Changing an antibody Fv against a DUF1488 domain-containing protein

The target was a DUF1488 domain-containing protein from Stappiaceae, possibly a single domain of it: MALNFPNQSRSFDPGRQSIRFTGYDGVFEISVFVQVDLLRRVTDKPMSDETLCLAAFDGMRKKVEGHVSKAYSRRRGATLILTADDIK

The starting binder was an antibody Fv: VH: QVQLQQSGPRLVRPSQTLSLTCAISGDSVGVVLVSYSWIRQSPSRGLEWLGRTSTYEYSENEYAVSVKSRITVNPDTSRNQFTLQLNSVTPEDTALYYCARIERDRGGELTIYWGQGTLVTVSS VL: QSALTQPASVSGSPGQSITISCTGTSSNIGGTDFVTWYQQHPDKAPKVLLYYVSNRASGVSSRFSGSKSGNTASLTISGLQAEDQADYHCSSLDKGTIRVFGGGTKLTVL

Computed backbone of the complex, before any changes:
Amino acid sequence: MALNFPNQSRSFDPGRQSIRFTGYDGVFEISVFVQVDLLRRVTDKPMSDETLCLAAFDGMRKKVEGHVSKAYSRRRGATLILTADDIK
Amino acid sequence: QVQLQQSGPRLVRPSQTLSLTCAISGDSVGVVLVSYSWIRQSPSRGLEWLGRTSTYEYSENEYAVSVKSRITVNPDTSRNQFTLQLNSVTPEDTALYYCARIERDRGGELTIYWGQGTLVTVSS
Amino acid sequence: QSALTQPASVSGSPGQSITISCTGTSSNIGGTDFVTWYQQHPDKAPKVLLYYVSNRASGVSSRFSGSKSGNTASLTISGLQAEDQADYHCSSLDKGTIRVFGGGTKLTVL
């Protein structure tokens, strides 16, 4: 079963240094945190502040969603945290 | 075993707010995902899903289009319950209201628990 | 109007097989495997029979089976028994996140 991402909202979580967004496994809401360090490995866009991190994420969201779905298939749960190690 | 116990008024006047509470007790073993919903049933519209919440840290609630301007579903993890508020009710909101808990375990098995139902009449 | 169309009623004799249809659109039945069937006896809450189109819930007889093709999901009850007399409902996700129900089917066992 693959995650769906019909909700395009996202935010920056400074405590986790992550982009937070929502995926769905059917009726189940999955809270996703993608660390900025992961994003830095998949783009050369500037990411020096929160606004730039969000802009960079927005430009690569579909690629990130693919990594999230792969990680979810192995680490099922209501909260999923992706780090740079999840793309090696 | 999980049990859901509903409470709230059975008669509400038009234009008032309908408030219902669903209290959750018991345990489920091996559950990895949980979703909570309010569903109502009437002879004219059958079963109608109203909205969904989770008790997760950053739950984003979802509501049916037909009621989303008037509905709020709130989790209350400290009391192990969740609530429905439906504002500005009319007689068309008369229905049997259910809360439901949907679980998925590690093996992918889905279980649904239902509250006992609350028949709410909206009448002057 | 229900978002999913079910026949209002179906009847059968003990031992027969019957099928109840649930027709939607590509935004629901045709676009998701999150399709659920419920059985509801009088004065009781619905109970899950099948989830994800064809998976039987725990304790549900193998006489109940499910399938989907295009925008239509189907519930088949084989070896019809008197206790199968009930209302049957289908549900699906719609547009990825919201849920919709069929209008329900009253099954009469004659």

Numbering is sequential along each chain and follows no antibody scheme. Binder residues are marked heavy or light, and all others belong to the target. Every structure and outcome here was computed, and none has been confirmed by experiment.

The starting site centred on target residues Y24 to E29, where two strands are joined by a short loop at G26 and V27. Heavy S35 and heavy I102 lay against the hydrophobic pair V27 and F28, while light F34 and light L93 covered G26. Heavy L33 reached from F28 to a second loop at G77 and A78, and heavy Y58 rested on R20 and F33. The charged target residues D25, E29 and R76 bordered this patch. Each trial was built on and compared with the best design so far, called the parent sequence.

In trial 1, heavy S35V/heavy L110I/light F34I yielded a binder predicted to be looser than the start. Heavy S35, in CDR-H1, had hydrogen bonded to the V27 backbone, light F34 had covered G26 and V27, and heavy L110 had only grazed F28. The variant could not be placed reliably on the target. Losing the hydroxyl or the aromatic ring may have mattered, but the three changes could not be separated.

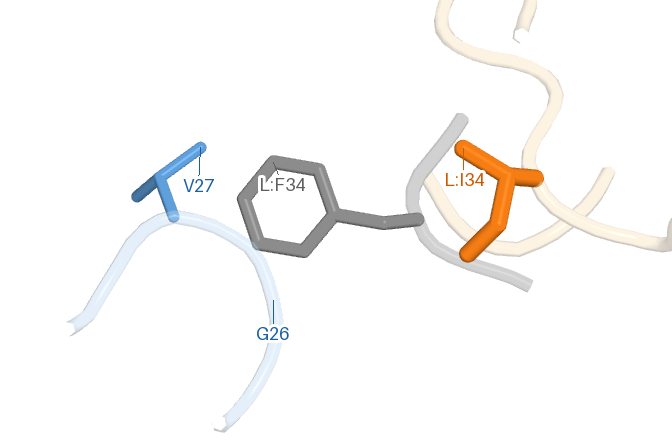
Light F34I is laid onto the parent's pose beside target G26 and V27, with the old side chain gray, the new one orange and target residues blue. Throughout, dashed lines are the polar contacts of just the one model drawn; the description keeps to bonds found in a majority of the models.

In trial 2, the modelled interaction of the heavy Y56E variant with the target was essentially unaffected. The CDR-H2 tyrosine had rested on A78, whereas glutamate only brushed A78 and T79. That contact apparently contributed little, and the parent sequence kept its tyrosine.

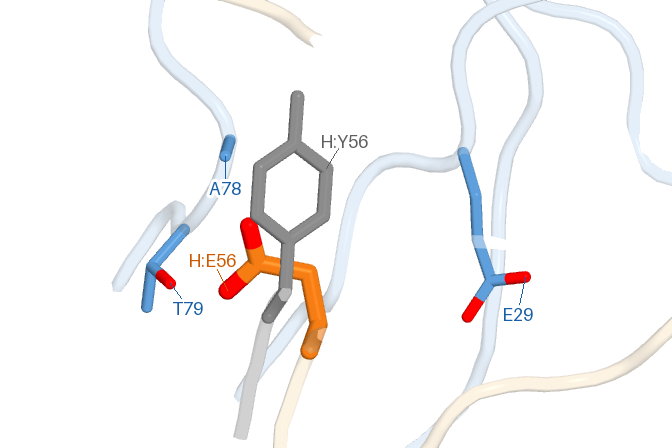
Heavy Y56E is shown with target E29, A78 and T79.

In trial 3, the predicted outcome of heavy R104M was an improvement, and the change was carried forward. This CDR-H3 arginine had formed a salt bridge with D25 and leaned on F28, but it also held a positive charge near R76. Methionine lay against both D25 and F28 with no charge, so relief of repulsion plausibly outweighed the lost salt bridge. Elsewhere, heavy V32 met R76, heavy R106 gained a backbone hydrogen bond to R76, and light Y52 hydrogen bonded to D25. Heavy E60 gave up its salt bridge with R20 and its hydrogen bonds to N7 and T22.

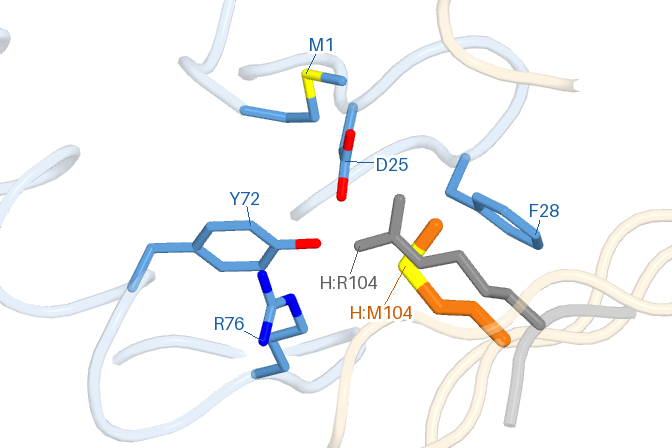
Heavy R104M is shown with target D25, F28 and R76.

Trial 4 tested heavy S35L, and the computed verdict was a large loss. Serine had fitted against V27 and F28 while bonding to the V27 backbone. Leucine has no hydroxyl and needs more room, either of which could have hurt in this parent sequence. No dependable pose emerged to show what it did instead.

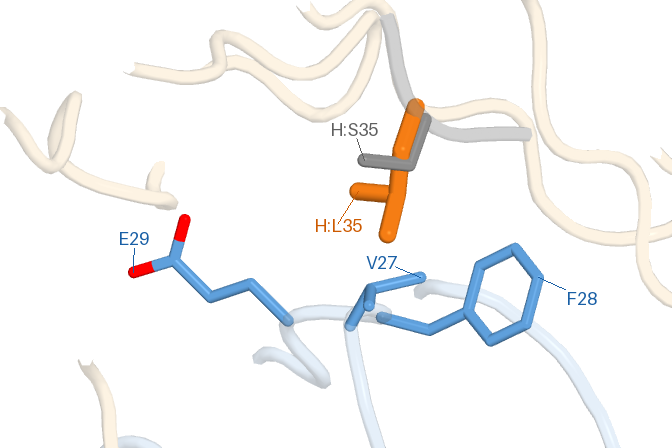
Heavy S35L is laid onto the parent's pose beside target V27, F28 and E29.

When heavy V34T/heavy R106S/light T97I was applied in trial 5, predicted binding went down sharply. In the parent sequence, heavy V34 had grazed F28, heavy R106 had made its backbone hydrogen bond to R76, and light T97 in CDR-L3 had touched P6 and Y24. The variant's placement was again uncertain, so the contacts could not identify which change was responsible.

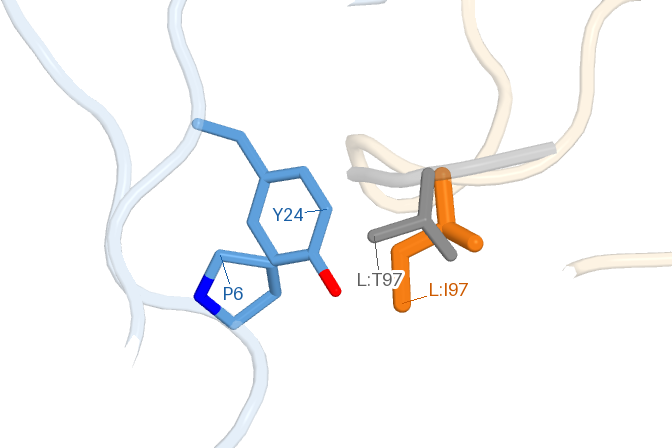
Light T97I is laid onto the parent's pose beside target P6 and Y24.

In trial 6, heavy I102Y yielded a binder predicted to be tighter, which became the parent sequence. Tyrosine at this CDR-H3 position contacted V27 and F28, just as isoleucine had. The additions came nearby, where heavy V32 reached G77 and both heavy L33 and heavy M104 reached R76. A broad aromatic ring suits a hydrophobic patch, and it may have helped seat the heavy chain against the second target loop.

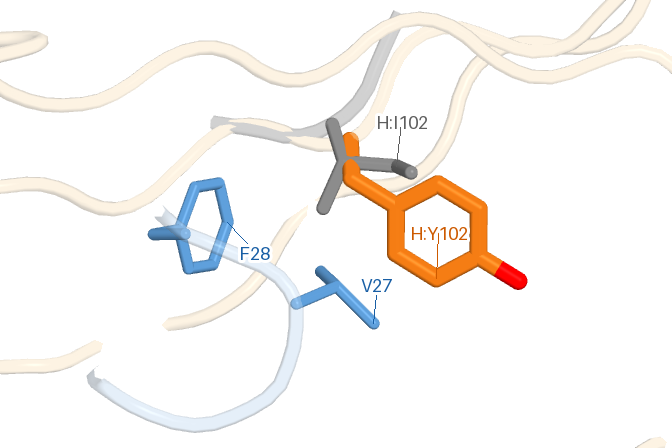
Heavy I102Y is shown with target V27 and F28.

In trial 7, the modelled interaction of the heavy V32S variant suffered. The CDR-H1 valine had nestled against R76 and G77, while serine made only glancing contact with those residues and A78. An arginine's aliphatic stem and a glycine's exposed backbone both offer packing surface, which the smaller, polar serine probably used less well.

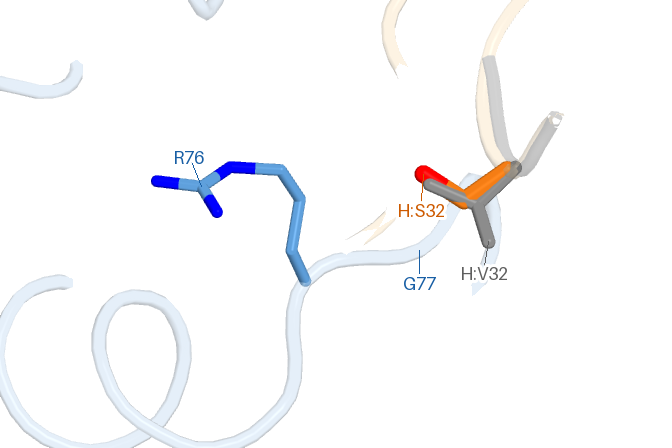
Heavy V32S is shown with target R76 and G77.

In trial 8, the predicted outcome of heavy S35A was a loss. Alanine still touched V27 and F28 but could not hydrogen bond to the V27 backbone, and heavy V32 slipped off G77. Since alanine adds no bulk, the likely cost was giving up that bond with nothing in return.

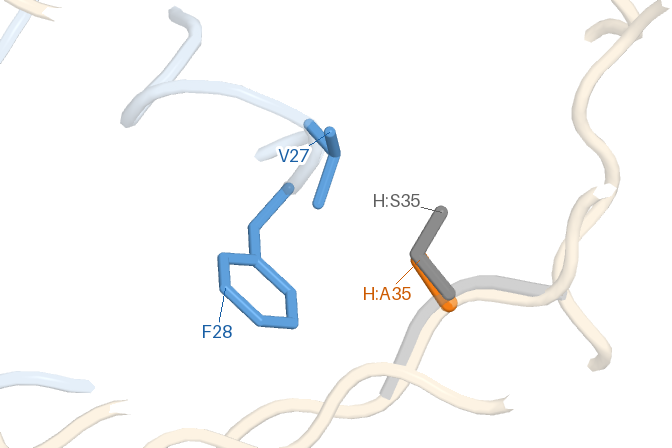
Heavy S35A is shown with target V27 and F28.

Trial 9 tested heavy M104K, and the computed verdict was a loss. Methionine had lain against F28 and R76. Lysine kept the F28 contact and restored a salt bridge with D25, but put positive charge beside R76 again. Heavy V32 and heavy L33 both lost R76, and heavy V32 also lost G77. With arginine and lysine each faring worse than methionine, repulsion from R76 seemed to count for more than pairing with D25.

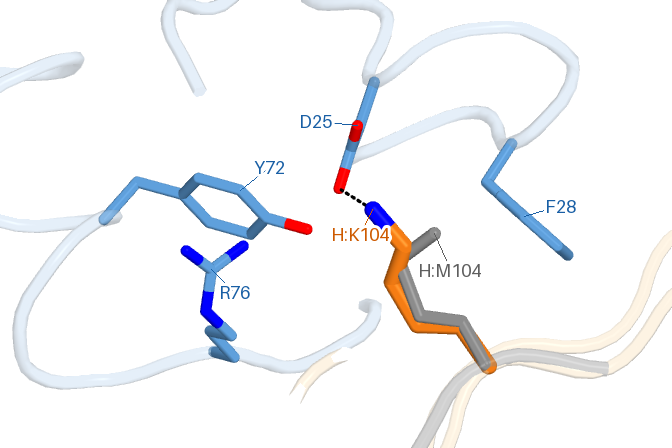
Heavy M104K is shown with target D25, F28, Y72 and R76.

When heavy D105N was applied in trial 10, predicted binding went down. Both side chains at this CDR-H3 position only skimmed R76, and heavy Y58 even gained a backbone hydrogen bond to R20, so the contacts did not explain the result. One possibility is that aspartate attracted R76 from a distance, as neutral asparagine could not.

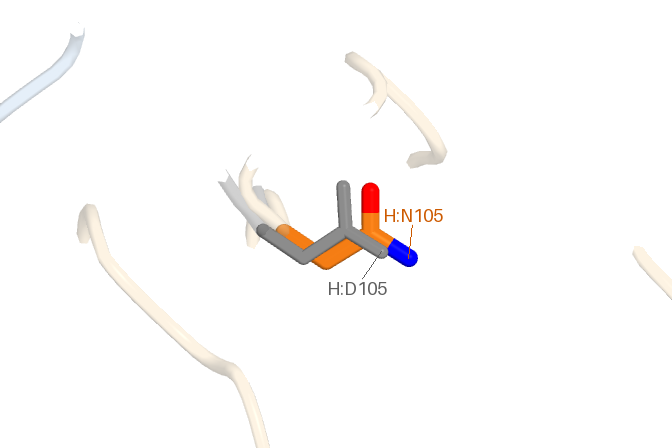
Heavy D105N is shown with no target residue near enough to be drawn.

In trial 11, heavy E103L/heavy L110V/light L93Y yielded a binder predicted to be much looser. Heavy position 103 still grazed F28, and heavy position 110 still rested on it. At light position 93, where leucine had covered only G26, tyrosine also reached N4 and Y24. The pose moved, however, taking heavy V32 off R76 and G77 and heavy L33 off R76. New light-chain contacts apparently did not make up for this, though no single change could be blamed.

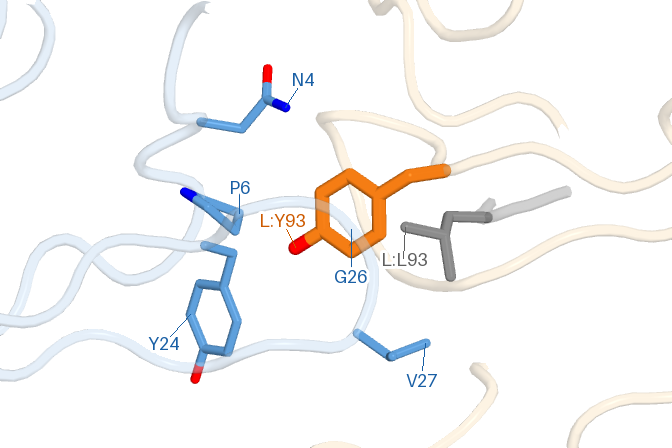
Light L93Y is shown with target N4, P6, Y24, G26 and V27.

In trial 12, the modelled interaction of the heavy S35L/heavy E60R/heavy R106S variant benefited, and all three changes were carried forward. Heavy L35 lay against V27 and F28 without serine's hydrogen bond. Heavy R60, in CDR-H2, only brushed E29, where glutamate had made a backbone hydrogen bond. Heavy S106 preserved the backbone hydrogen bond to R76, and heavy M104 regained contact with D25.

Heavy S35L alone had been a large loss in trial 4, so its effect evidently depended on context. Heavy Y102, absent then, or the two accompanying changes may have let leucine's larger surface stand in for the hydrogen bond. Removing a negative charge near E29 could also have helped, but no variant isolated the source of the gain.

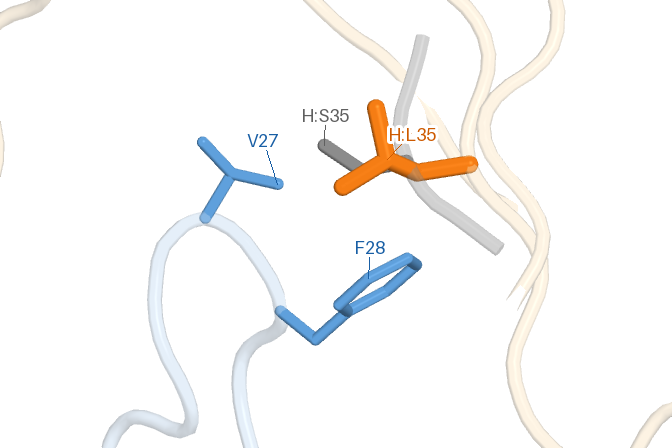
Heavy S35L is shown with target V27 and F28.

In trial 13, the predicted outcome of heavy V34I was no real difference, and the parent sequence was retained. Valine and isoleucine both lay at the fringe of F28, so the extra carbon apparently found little to engage.

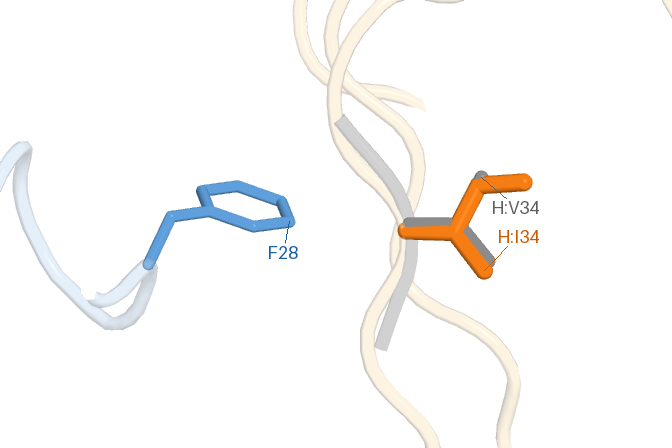
Heavy V34I is shown with target F28.

Trial 14 tested light Y52F, and the computed verdict was a loss. The CDR-L2 tyrosine had rested on M1 and hydrogen bonded to both D25 and the G26 backbone. Phenylalanine touched M1 and G26 but made neither bond. The two side chains differ only by a hydroxyl, which points to those bonds as the useful feature.

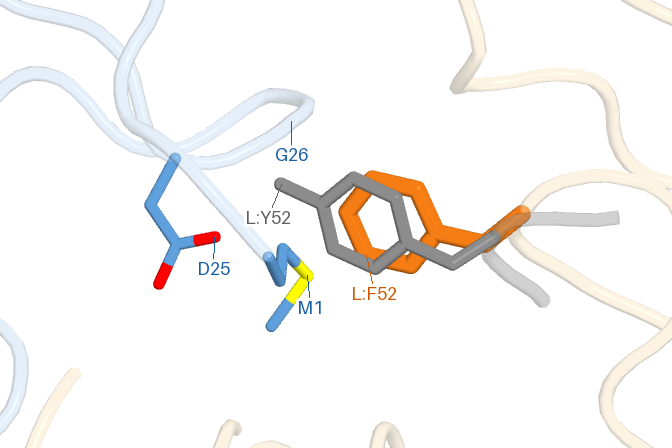
Light Y52F is shown with target M1, D25 and G26.

When heavy L33Y/heavy R52N/light T97V was applied in trial 15, predicted binding fell steeply. Heavy L33 had spanned F28, I30 and the loop from R76 to A78. Tyrosine kept F28, I30 and A78 and hydrogen bonded to the E29 backbone, but lost R76 and G77. Heavy R52 had formed a salt bridge with E29, whereas asparagine found no lasting contact. Light position 97 stayed on Y24. The pose moved, and heavy M104 left D25. Either heavy-chain change could plausibly have done the damage, but neither was tried alone.

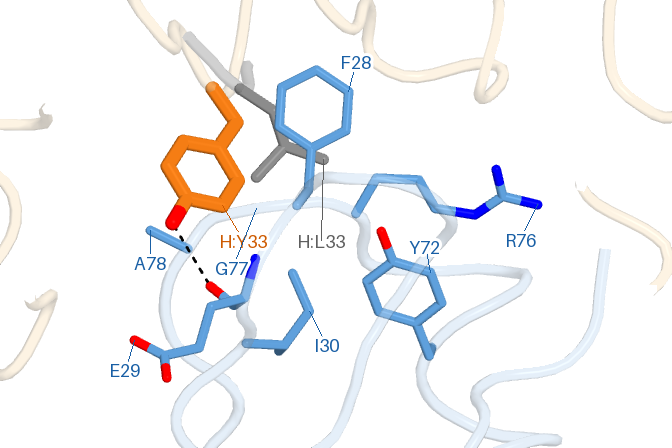
Heavy L33Y is shown with target F28, E29, I30, R76, G77 and A78.

The best design overall came from trial 12 and carried heavy S35L/E60R/I102Y/R104M/R106S, with the light chain unchanged. It was predicted to engage the target far better than the start, with moderate confidence in the modelled interface.

Its sequence was: VH: QVQLQQSGPRLVRPSQTLSLTCAISGDSVGVVLVLYSWIRQSPSRGLEWLGRTSTYEYSRNEYAVSVKSRITVNPDTSRNQFTLQLNSVTPEDTALYYCARYEMDSGGELTIYWGQGTLVTVSS VL: QSALTQPASVSGSPGQSITISCTGTSSNIGGTDFVTWYQQHPDKAPKVLLYYVSNRASGVSSRFSGSKSGNTASLTISGLQAEDQADYHCSSLDKGTIRVFGGGTKLTVL

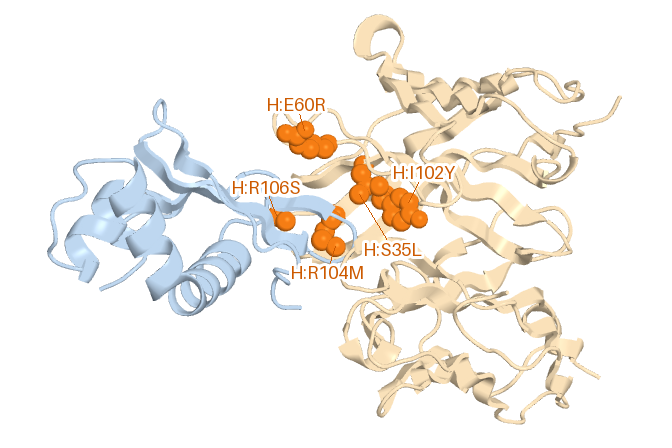
The whole final complex is shown with the target pale blue, the binder pale orange and the side chains that differ from the start as orange spheres.

Taken together, the predictions favored hydrophobic cover over target V27 and F28, along with close contact at R76 and G77. The clearest support was for tyrosine at heavy 102, uncharged methionine at heavy 104 and valine over serine at heavy 32. Heavy L33 bridged the two surfaces, though it was never changed alone. At heavy 35, hydrogen-bonding serine beat both single replacements, and leucine succeeded only alongside other changes.

Around that core, the predictions favored a tyrosine hydroxyl at light 52 for D25 and G26, and aspartate over asparagine at heavy 105. The best design also paired heavy R52 with E29 and kept heavy Y58 on R20 and F33, while heavy 34 and heavy 56 each tolerated a replacement. The things to avoid were positive charge at heavy 104, even where it bought a salt bridge, removing hydrogen bonds to the D25 to V27 turn without compensation, and combinations that drew CDR-H1 away from R76 and G77.